# Mutating a nanobody against a Perkinsus marinus putative progesterone receptor

The target is the putative membrane-associated progesterone receptor of Perkinsus marinus.

Target sequence: MTIPTKAGWTAAELSAYDGSNDTPILIGVKGKVYNVWTRPDFYGPGGGYHVFAGRDASRLLAKGILDEADDNGEELNKHELEQLDDWAQMFESKYPYVGTLAE

Starting nanobody, numbered sequentially along the chain: EVQLVESGGGLVQAGGSLRLSCAASGSGYEFFYARWYRQAPGKQRELVASITDEGITKYVDSVKGRFTISRDNAENTLYLQMNSLKPEDTAVYYCWDLQMYRKLRIYWGQGTQVTVSS

Computed backbone of the complex, before any changes:
């Protein structure tokens, strides 16, 4: 699965890539976007982490939650920022980088 | 309630070697994205080495060529082989795993002391 590298992925553009109908699966983490095509068992439709697919997953990863309703909306604290950095390093180590999130 | 338990630390002369082990409690645990960290007195905790579930390793520059991270899937154990030890390697060493097989969670070990005397 190939996706051209792109600066400024918008939420609308990203949402098209959630693995539905055999689309690529893109996930935003800490300002970067990754193609997680190798793990449809995690991130594809029916996967336990499908909630991350086609979106900026930074807050969910930082907080260790799988439901946006559990997100209190407050600024990420020091611990949550450190966890997010750990997740970002994992994504960078395992998955192809395909661009940046729009500001 | 998985617990990561480090062993193999101790006192060693400069130039010596130690092998640290990190065992997960219970059966069936598989490390997903694992690391060793260390923390020397008065310093911030630092990354030493990492290994992915696919076996890709990375090291901080100060340990490259001297330390080797590895894992044994059959024994659910993570290792750090430390060779050519220096007094600067003195620290508490922590096992760490970012887990996605069981649940979305980061696990820490309790730490094991490594002391390298000159």
């Amino acid at each position: 699965m190939t996706i051209p590298t792109k600066a400024g992925w918008t939420a609308a553009e990203l949402s098209a890539y959630d693995g539905s109908n055999d689309t690529p699966i893109l996930i935003g983490v800490k300002g970067k976007v990754y193609n997680v095509w190798t793990r449809p068992d995690f991130y594809g439709p029916g996967g336990g982490y499908h909630v991350f697919a086609g979106r900026d997953a930074s807050r969910l990863l930082a907080k260790g939650i799988l439901d946006e309703a559990d997100d209190n909306g407050e600024e990420l604290n020091k611990h949550e920022l450190e966890q997010l950095d750990d997740w970002a390093q994992m994504f960078e180590s395992k998955y192809p980088y395909v661009g940046t999130l729009a500001e | 309630e998985v617990q990561l338990v480090e062993s193999g630390g101790g006192l060693v002369q400069a130039g010596g070697s130690l092998r640290l082990s990190c065992a997960a409690s219970g059966s069936g645990y598989e490390f997903f994205y694992a690391r060793w960290y260390r923390q020397a007195p008065g310093k911030q905790r630092e990354l030493v080495a990492s290994i992915t579930d696919e076996g890709i390793t990375k090291y901080v520059d100060s340990v490259k060529g001297r330390f080797t991270i590895s894992r044994d899937n059959a024994e659910n154990t993570l290792y750090l082989q430390m060779n050519s030890l220096k007094p600067e390697d003195t620290a508490v060493y922590y096992c760490w795993d970012l887990q996605m097989y069981r649940k979305l969670r980061i696990y820490w070990g309790q730490g094991t002391q490594v002391t390298v005397s000159s």

All structures here, and all gains or losses in binding, are computed rather than measured.

## Round 1: p.Met100Val and p.Leu104Val

Both mutations shorten CDR3 side chains. Met100 touches target Phe42, Tyr43, Tyr49 and Trp87, while Leu104 touches target Tyr49, Phe52, Gly64 and Trp87. Each also makes a backbone hydrogen bond to Tyr49.

Introduced into the starting design, our first reference, the pair is a major predicted setback for binding. No reliable pose emerges, perhaps because valine is too short to fill this aromatic patch.

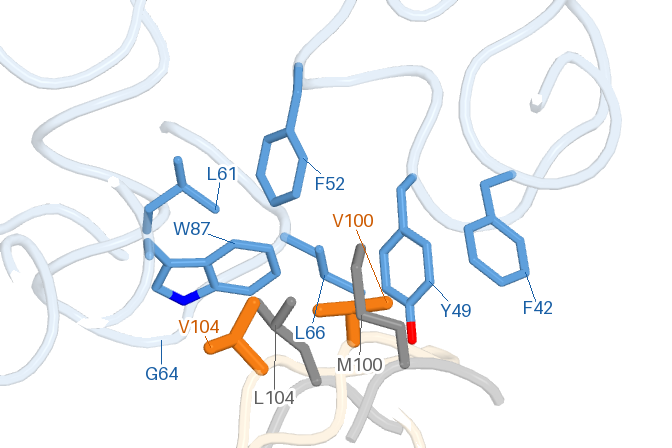
Mutations p.Met100Val and p.Leu104Val, old side chains gray and new ones orange, with target residues including Phe42, Tyr49 and Trp87 in blue. Only one of the repeated predictions is pictured each time, with dashes for its possible hydrogen bonds; the text goes by what most predictions agree on, which may be fewer bonds.

## Round 2: p.Asp53Leu and p.Ile106Trp

Asp53 in CDR2 forms salt bridges with target Arg39 and Lys94, and Ile106 in CDR3 rests against target Asp86.

Engineered into the reference, these mutations are predicted to loosen binding sharply. The nanobody cannot be placed with confidence. Lost charge pairing, tryptophan's bulk or both could be responsible.

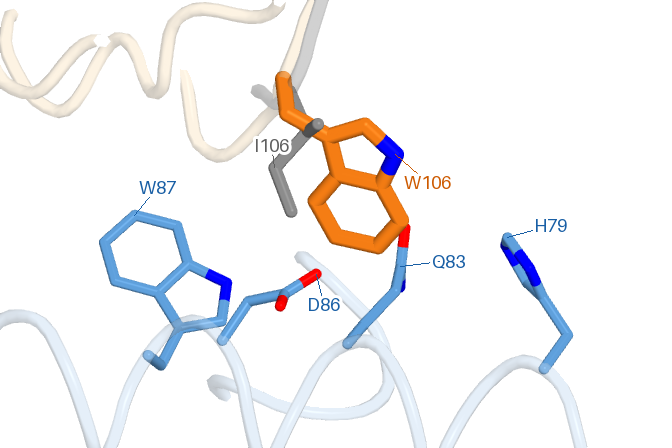
Mutation p.Ile106Trp, overlaid on the earlier pose, near target His79, Gln83, Asp86 and Trp87.

## Round 3: p.Asp53Gly and p.Ile56Val

Here the salt-bridging Asp53 loses its side chain, and its CDR2 neighbor Ile56, which has no consistent target contact, is trimmed.

Benchmarked against the reference, the variant ranks far lower for predicted binding. Its pose is uncertain. Losing the salt bridges is a plausible cause, though neither mutation is tested alone.

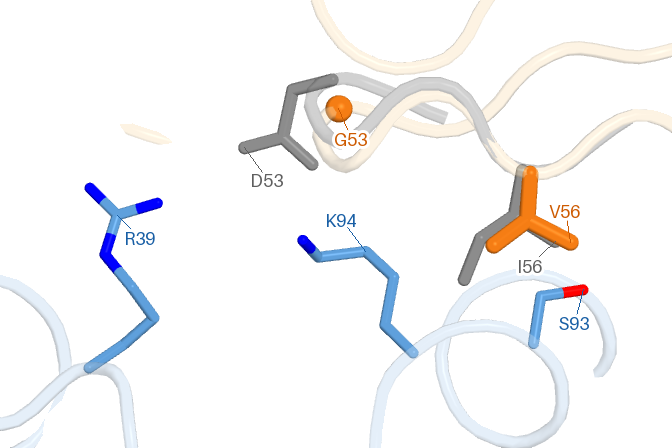
Mutations p.Asp53Gly and p.Ile56Val, overlaid on the earlier pose, with target Arg39, Ser93 and Lys94.

## Round 4: p.Tyr101Asp and p.Leu104Trp

In CDR3, Tyr101 leans on target Phe42, and Leu104 sits among target Tyr49, Phe52 and Trp87.

The binder bearing both mutations is predicted to underperform the reference badly. No dependable complex results. Aspartate may be a poor partner for a phenyl ring, and tryptophan may overfill the leucine's space.

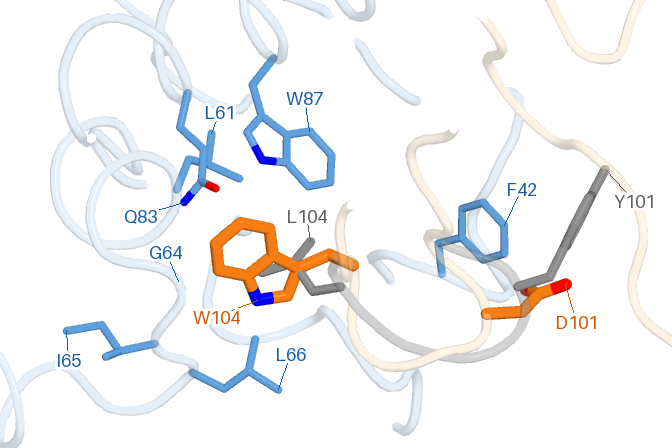
Mutations p.Tyr101Asp and p.Leu104Trp with target Phe42, Leu61, Leu66 and Trp87.

## Round 5: p.Asp53Gly and p.Leu98Tyr

Removal of the Asp53 salt bridges now accompanies a change at CDR3 Leu98, which lies against target Asp86, Trp87 and Met90.

With these mutations, binding is expected to be severely compromised. There is no trustworthy pose to inspect, but tyrosine could crowd the target helix, compounding the lost charge.

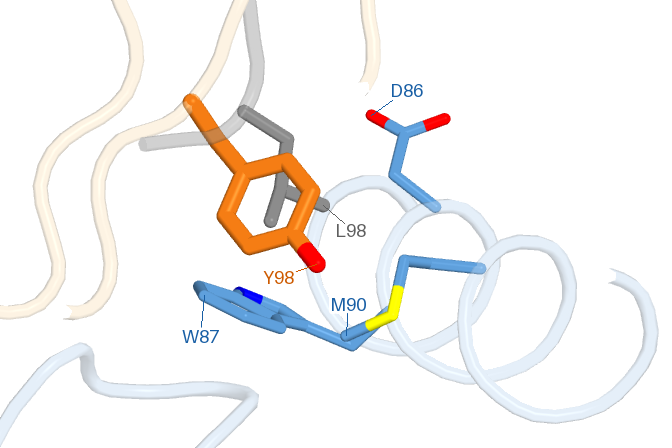
Mutation p.Leu98Tyr, overlaid on the earlier pose, beside target Asp86, Trp87 and Met90.

## Round 6: p.Tyr33Phe and p.Thr52Leu

Tyr33 in CDR1 contacts target Gln89, Met90 and Ser93, hydrogen bonding to the serine. Thr52 in CDR2 touches target Lys94.

The variant is predicted to bind better and becomes the reference. Phe33 keeps the Met90 contact, while Leu52 reaches both Ser93 and Lys94. Nonpolar packing along this target helix apparently outweighs the lost hydrogen bond, though the credit cannot be divided between the mutations.

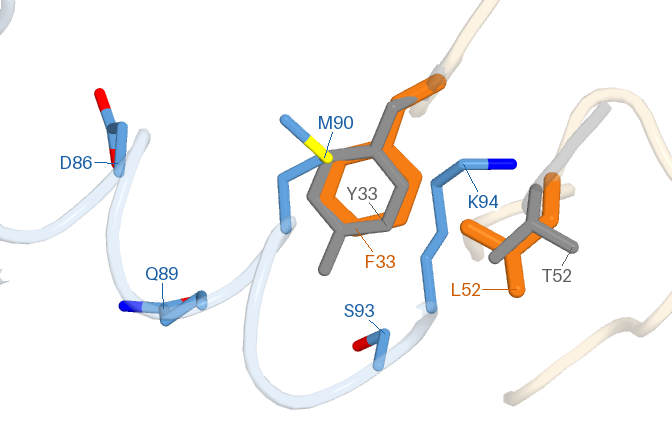
Mutations p.Tyr33Phe and p.Thr52Leu with target Gln89, Met90, Ser93 and Lys94.

## Round 7: p.Leu52Tyr and p.Tyr101Phe

The new Leu52, beside target Ser93 and Lys94, becomes aromatic. Tyr101, against target Phe42, loses its hydroxyl.

Introduced together, these are a large setback for modelled binding. The pose is unresolved. Position 52 may lack room for a ring, or the hydroxyl at 101 may matter in a way its contacts do not reveal.

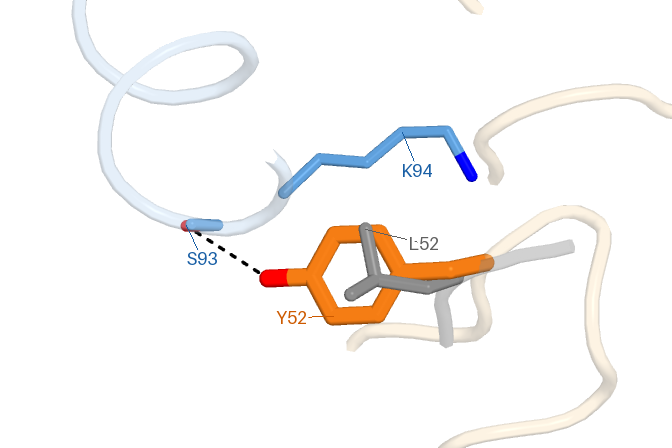
Mutation p.Leu52Tyr beside target Ser93 and Lys94.

## Round 8: p.Gln99Ile

Gln99 in CDR3 only grazes target Trp87.

Engineered into the reference, the mutation greatly loosens predicted binding and leaves no convincing pose. So slight a contact does not explain this, although a β-branched residue might alter the loop's shape.

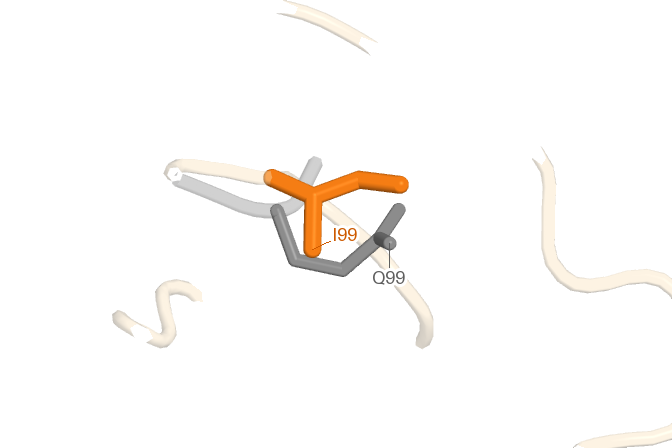
Mutation p.Gln99Ile, with no target residue close enough to draw.

## Round 9: p.Phe33Thr and p.Leu52Ile

Phe33 touches target Met90, and Leu52 touches target Ser93 and Lys94. Both become β-branched.

Compared with the reference, this variant ranks far lower for computed binding. It has no settled placement. Threonine may be too small to replace the ring, or isoleucine may fit the helix less well than leucine.

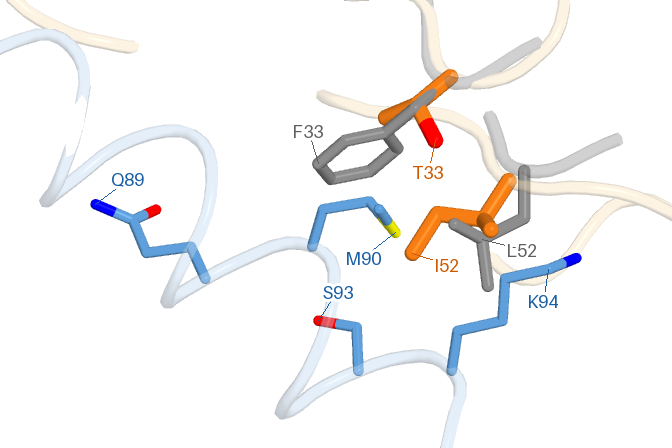
Mutations p.Phe33Thr and p.Leu52Ile with target Gln89, Met90, Ser93 and Lys94.

## Round 10: p.Ile106Tyr

Ile106, resting against target Asp86, is exchanged for a larger aromatic residue.

The binder bearing p.Ile106Tyr is predicted to fall far short of the reference. Tyr106 contacts target Gln83 instead, and binder Glu54 now touches target Lys94. The ring probably cannot settle where the compact isoleucine does.

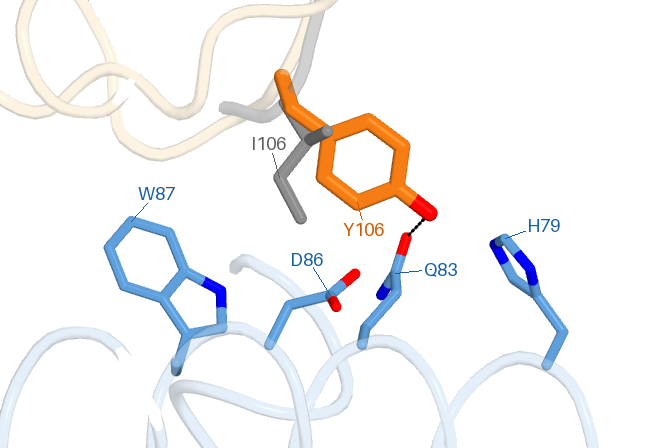
Mutation p.Ile106Tyr near target His79, Gln83, Asp86 and Trp87.

## Round 11: p.Leu104Phe

In the reference, Leu104 is surrounded by target Tyr49, Phe52, Leu61, Gly64 and Trp87.

With phenylalanine here, binding is expected to improve, and this variant becomes the reference. Phe104 keeps those neighbors and adds target Ile65 and Leu66, suggesting that it fills the hydrophobic pocket more completely.

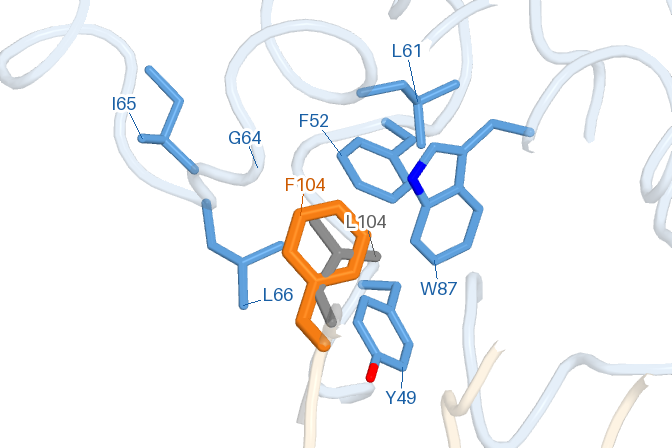
Mutation p.Leu104Phe among target Tyr49, Phe52, Ile65, Leu66 and Trp87.

## Round 12: p.Phe104Arg

Phe104, spanning the target pocket from Tyr49 to Leu66, gives way to a charged side chain.

The variant is predicted to bind much worse, with no credible pose. Burying arginine among nonpolar residues without an acidic partner is the likely cost.

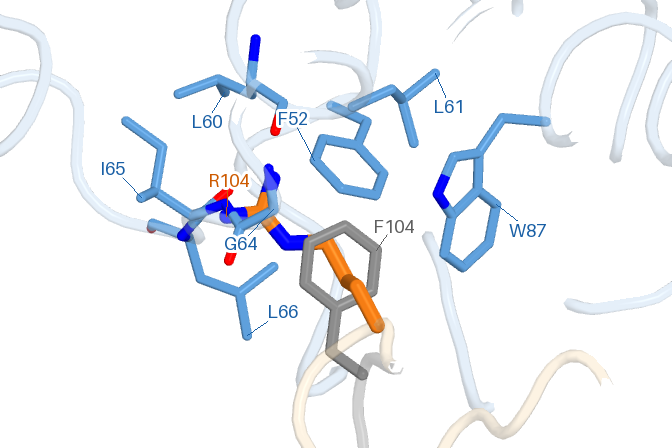
Mutation p.Phe104Arg, overlaid on the earlier pose, among target Phe52, Leu60, Leu61, Leu66 and Trp87.

## Round 13: p.Leu98Met and p.Met100Leu

Two CDR3 residues trade identities. Leu98 touches target Asp86, Trp87 and Met90, and Met100 touches target Phe42, Tyr43, Tyr49 and Trp87.

Introduced into this binder, the swap is a major predicted setback. Met98 keeps the same partners, but Leu100 misses Tyr43, and binder Ile106 loses target Asp86. Methionine's reach at 100 may matter, though this pair does not isolate it.

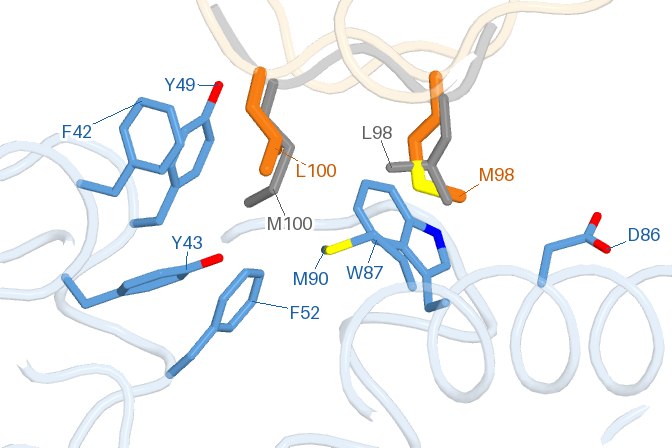
Mutations p.Leu98Met and p.Met100Leu with target Phe42, Tyr43, Tyr49, Trp87 and Met90.

## Round 14: p.Met100Ile and p.Phe104Val

Met100 and Phe104, which share target Tyr49 and Trp87 as partners, both become shorter and β-branched.

Built into the reference, these mutations loosen modelled binding drastically. No pose is well supported. As in round 1, the aromatic patch is probably left underfilled.

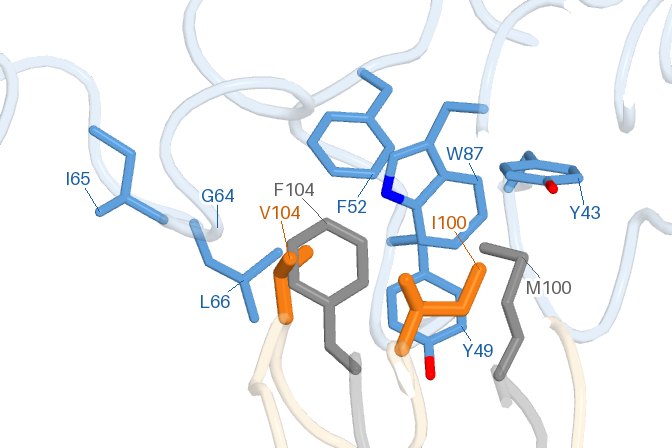
Mutations p.Met100Ile and p.Phe104Val with target Tyr43, Tyr49, Phe52 and Trp87.

## Round 15: p.Trp96Lys and p.Phe104Leu

Trp96 in CDR3 lies against target Asp86. Phe104, in the target's hydrophobic pocket, returns to leucine.

Benchmarked against the reference, the variant ranks higher for predicted binding and replaces it. Lys96 forms a salt bridge with Asp86. Leu104 gives up target Phe52, Ile65 and Leu66 but makes a backbone hydrogen bond to target Tyr49, while binder Ile106 gains target Gln83 and Trp87.

This design differs from the already surpassed round 6 design only by Lys96, which points to charge pairing as the gain. Lys96 with Phe104 is untested.

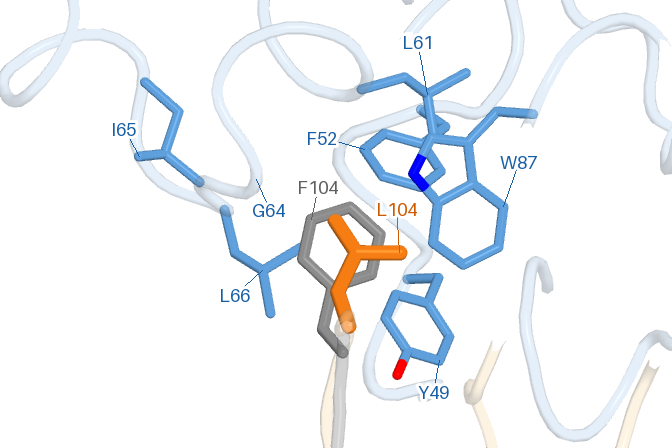
Mutation p.Phe104Leu among target Tyr49, Phe52, Leu61, Gly64 and Trp87.

## Round 16: p.Gln99Trp

Gln99, still just brushing target Trp87, becomes much bulkier.

The binder bearing p.Gln99Trp is predicted to underperform the reference by a wide margin. Trp99 hardly reaches the target either. Binder Tyr101 and Arg102 gain backbone hydrogen bonds to target Tyr49, while Leu104 loses its own and Tyr101 leaves target Phe42. Position 99 seems to influence how the loop presents its other residues.

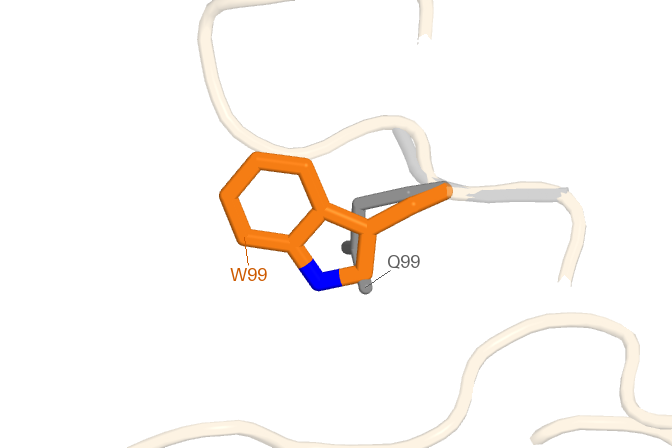
Mutation p.Gln99Trp, with no target residue near enough to show.

## Round 17: p.Leu98Asn and p.Met100Ile

Leu98 now contacts target Asp86 and Trp87, and Met100 remains among target Phe42, Tyr43, Tyr49 and Trp87.

With both replaced, binding is expected to be heavily compromised. Asn98 still touches Trp87 and hydrogen bonds to Asp86, which also gains a salt bridge from binder Arg35. Ile100, however, loses Tyr43 and Trp87. The added polar contacts apparently cannot repay the lost hydrophobic packing.

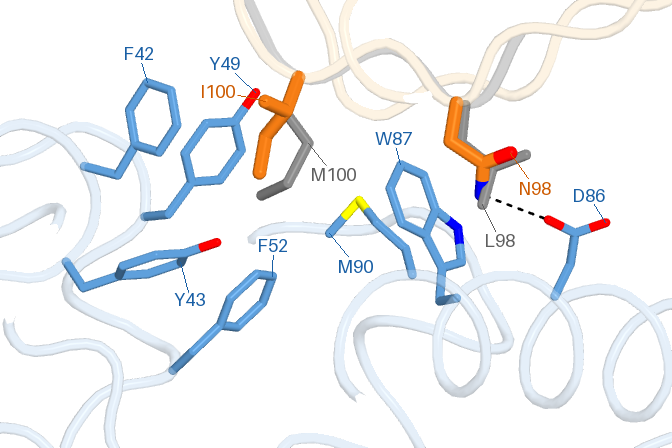
Mutations p.Leu98Asn and p.Met100Ile with target Phe42, Tyr43, Tyr49, Asp86 and Trp87.

## Round 18: p.Arg35Lys

Arg35 in CDR1 hydrogen bonds to target Gln89.

The variant is predicted to bind about as well, and the reference keeps arginine. Lys35 preserves the hydrogen bond, although binder Phe33 loses a contact with target Ser93. Either long, basic donor seems adequate.

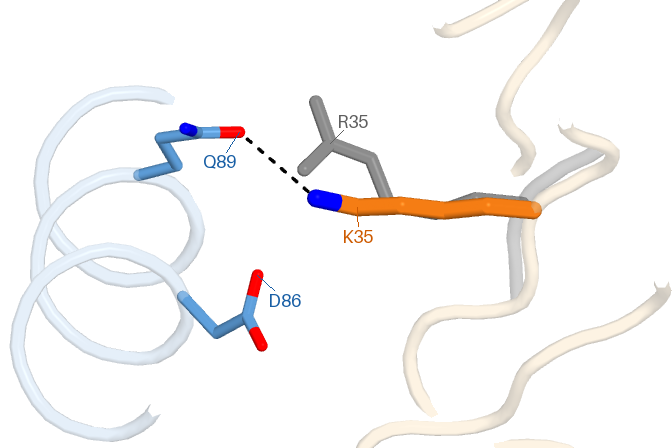
Mutation p.Arg35Lys near target Asp86 and Gln89.

## Round 19: p.Ile106Val

Ile106, touching target Gln83, Asp86 and Trp87, is shortened by one carbon.

Introduced into this binder, p.Ile106Val is a predicted setback, though a milder one than tyrosine at this position. Val106 retains only Trp87, probably because it cannot span that stretch of helix.

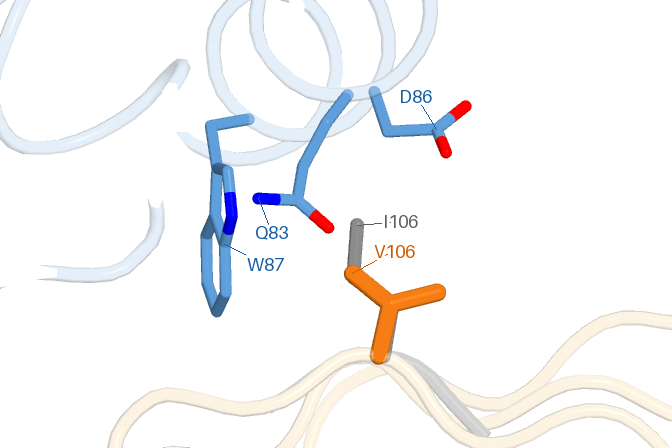
Mutation p.Ile106Val beside target Gln83, Asp86 and Trp87.

## The design with p.Tyr33Phe, p.Thr52Leu and p.Trp96Lys

The round 15 design is the best overall. It carries these three mutations, has a confidently modelled interface and ranks far above the start for predicted binding.

Final sequence: EVQLVESGGGLVQAGGSLRLSCAASGSGYEFFFARWYRQAPGKQRELVASILDEGITKYVDSVKGRFTISRDNAENTLYLQMNSLKPEDTAVYYCKDLQMYRKLRIYWGQGTQVTVSS

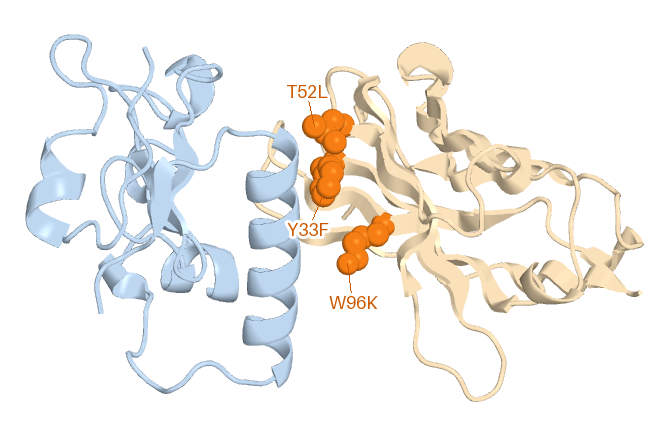
The whole final complex, with the target pale blue, the binder pale orange and side chains that differ from the start as orange spheres.

## What this target wants from a binder

The predictions favor a closely fitted hydrophobic CDR3 against the target's aromatic patch around Tyr49 and Trp87. On the binder, that means a long, flexible methionine at 100 and leucine or phenylalanine at 104, flanked by Leu98, Tyr101 and Ile106. Phe32, Phe33 and Leu52 cover the target helix at Met90, Ser93 and Lys94.

They also favor complementary charges around that core. Binder Lys96 pairs with target Asp86, binder Asp53 with target Arg39 and Lys94, and binder Glu54 with that same lysine. Either arginine or lysine at 35 serves target Gln89.

The clearest things to avoid are arginine at 104, tyrosine or valine at 106, and bulky hydrophobic replacements for Gln99, despite its marginal contact. Every variant replacing Asp53, Leu98, Met100 or Tyr101 also ranks far lower, so the predictions favor keeping them, with the caveat that each is only changed alongside another residue.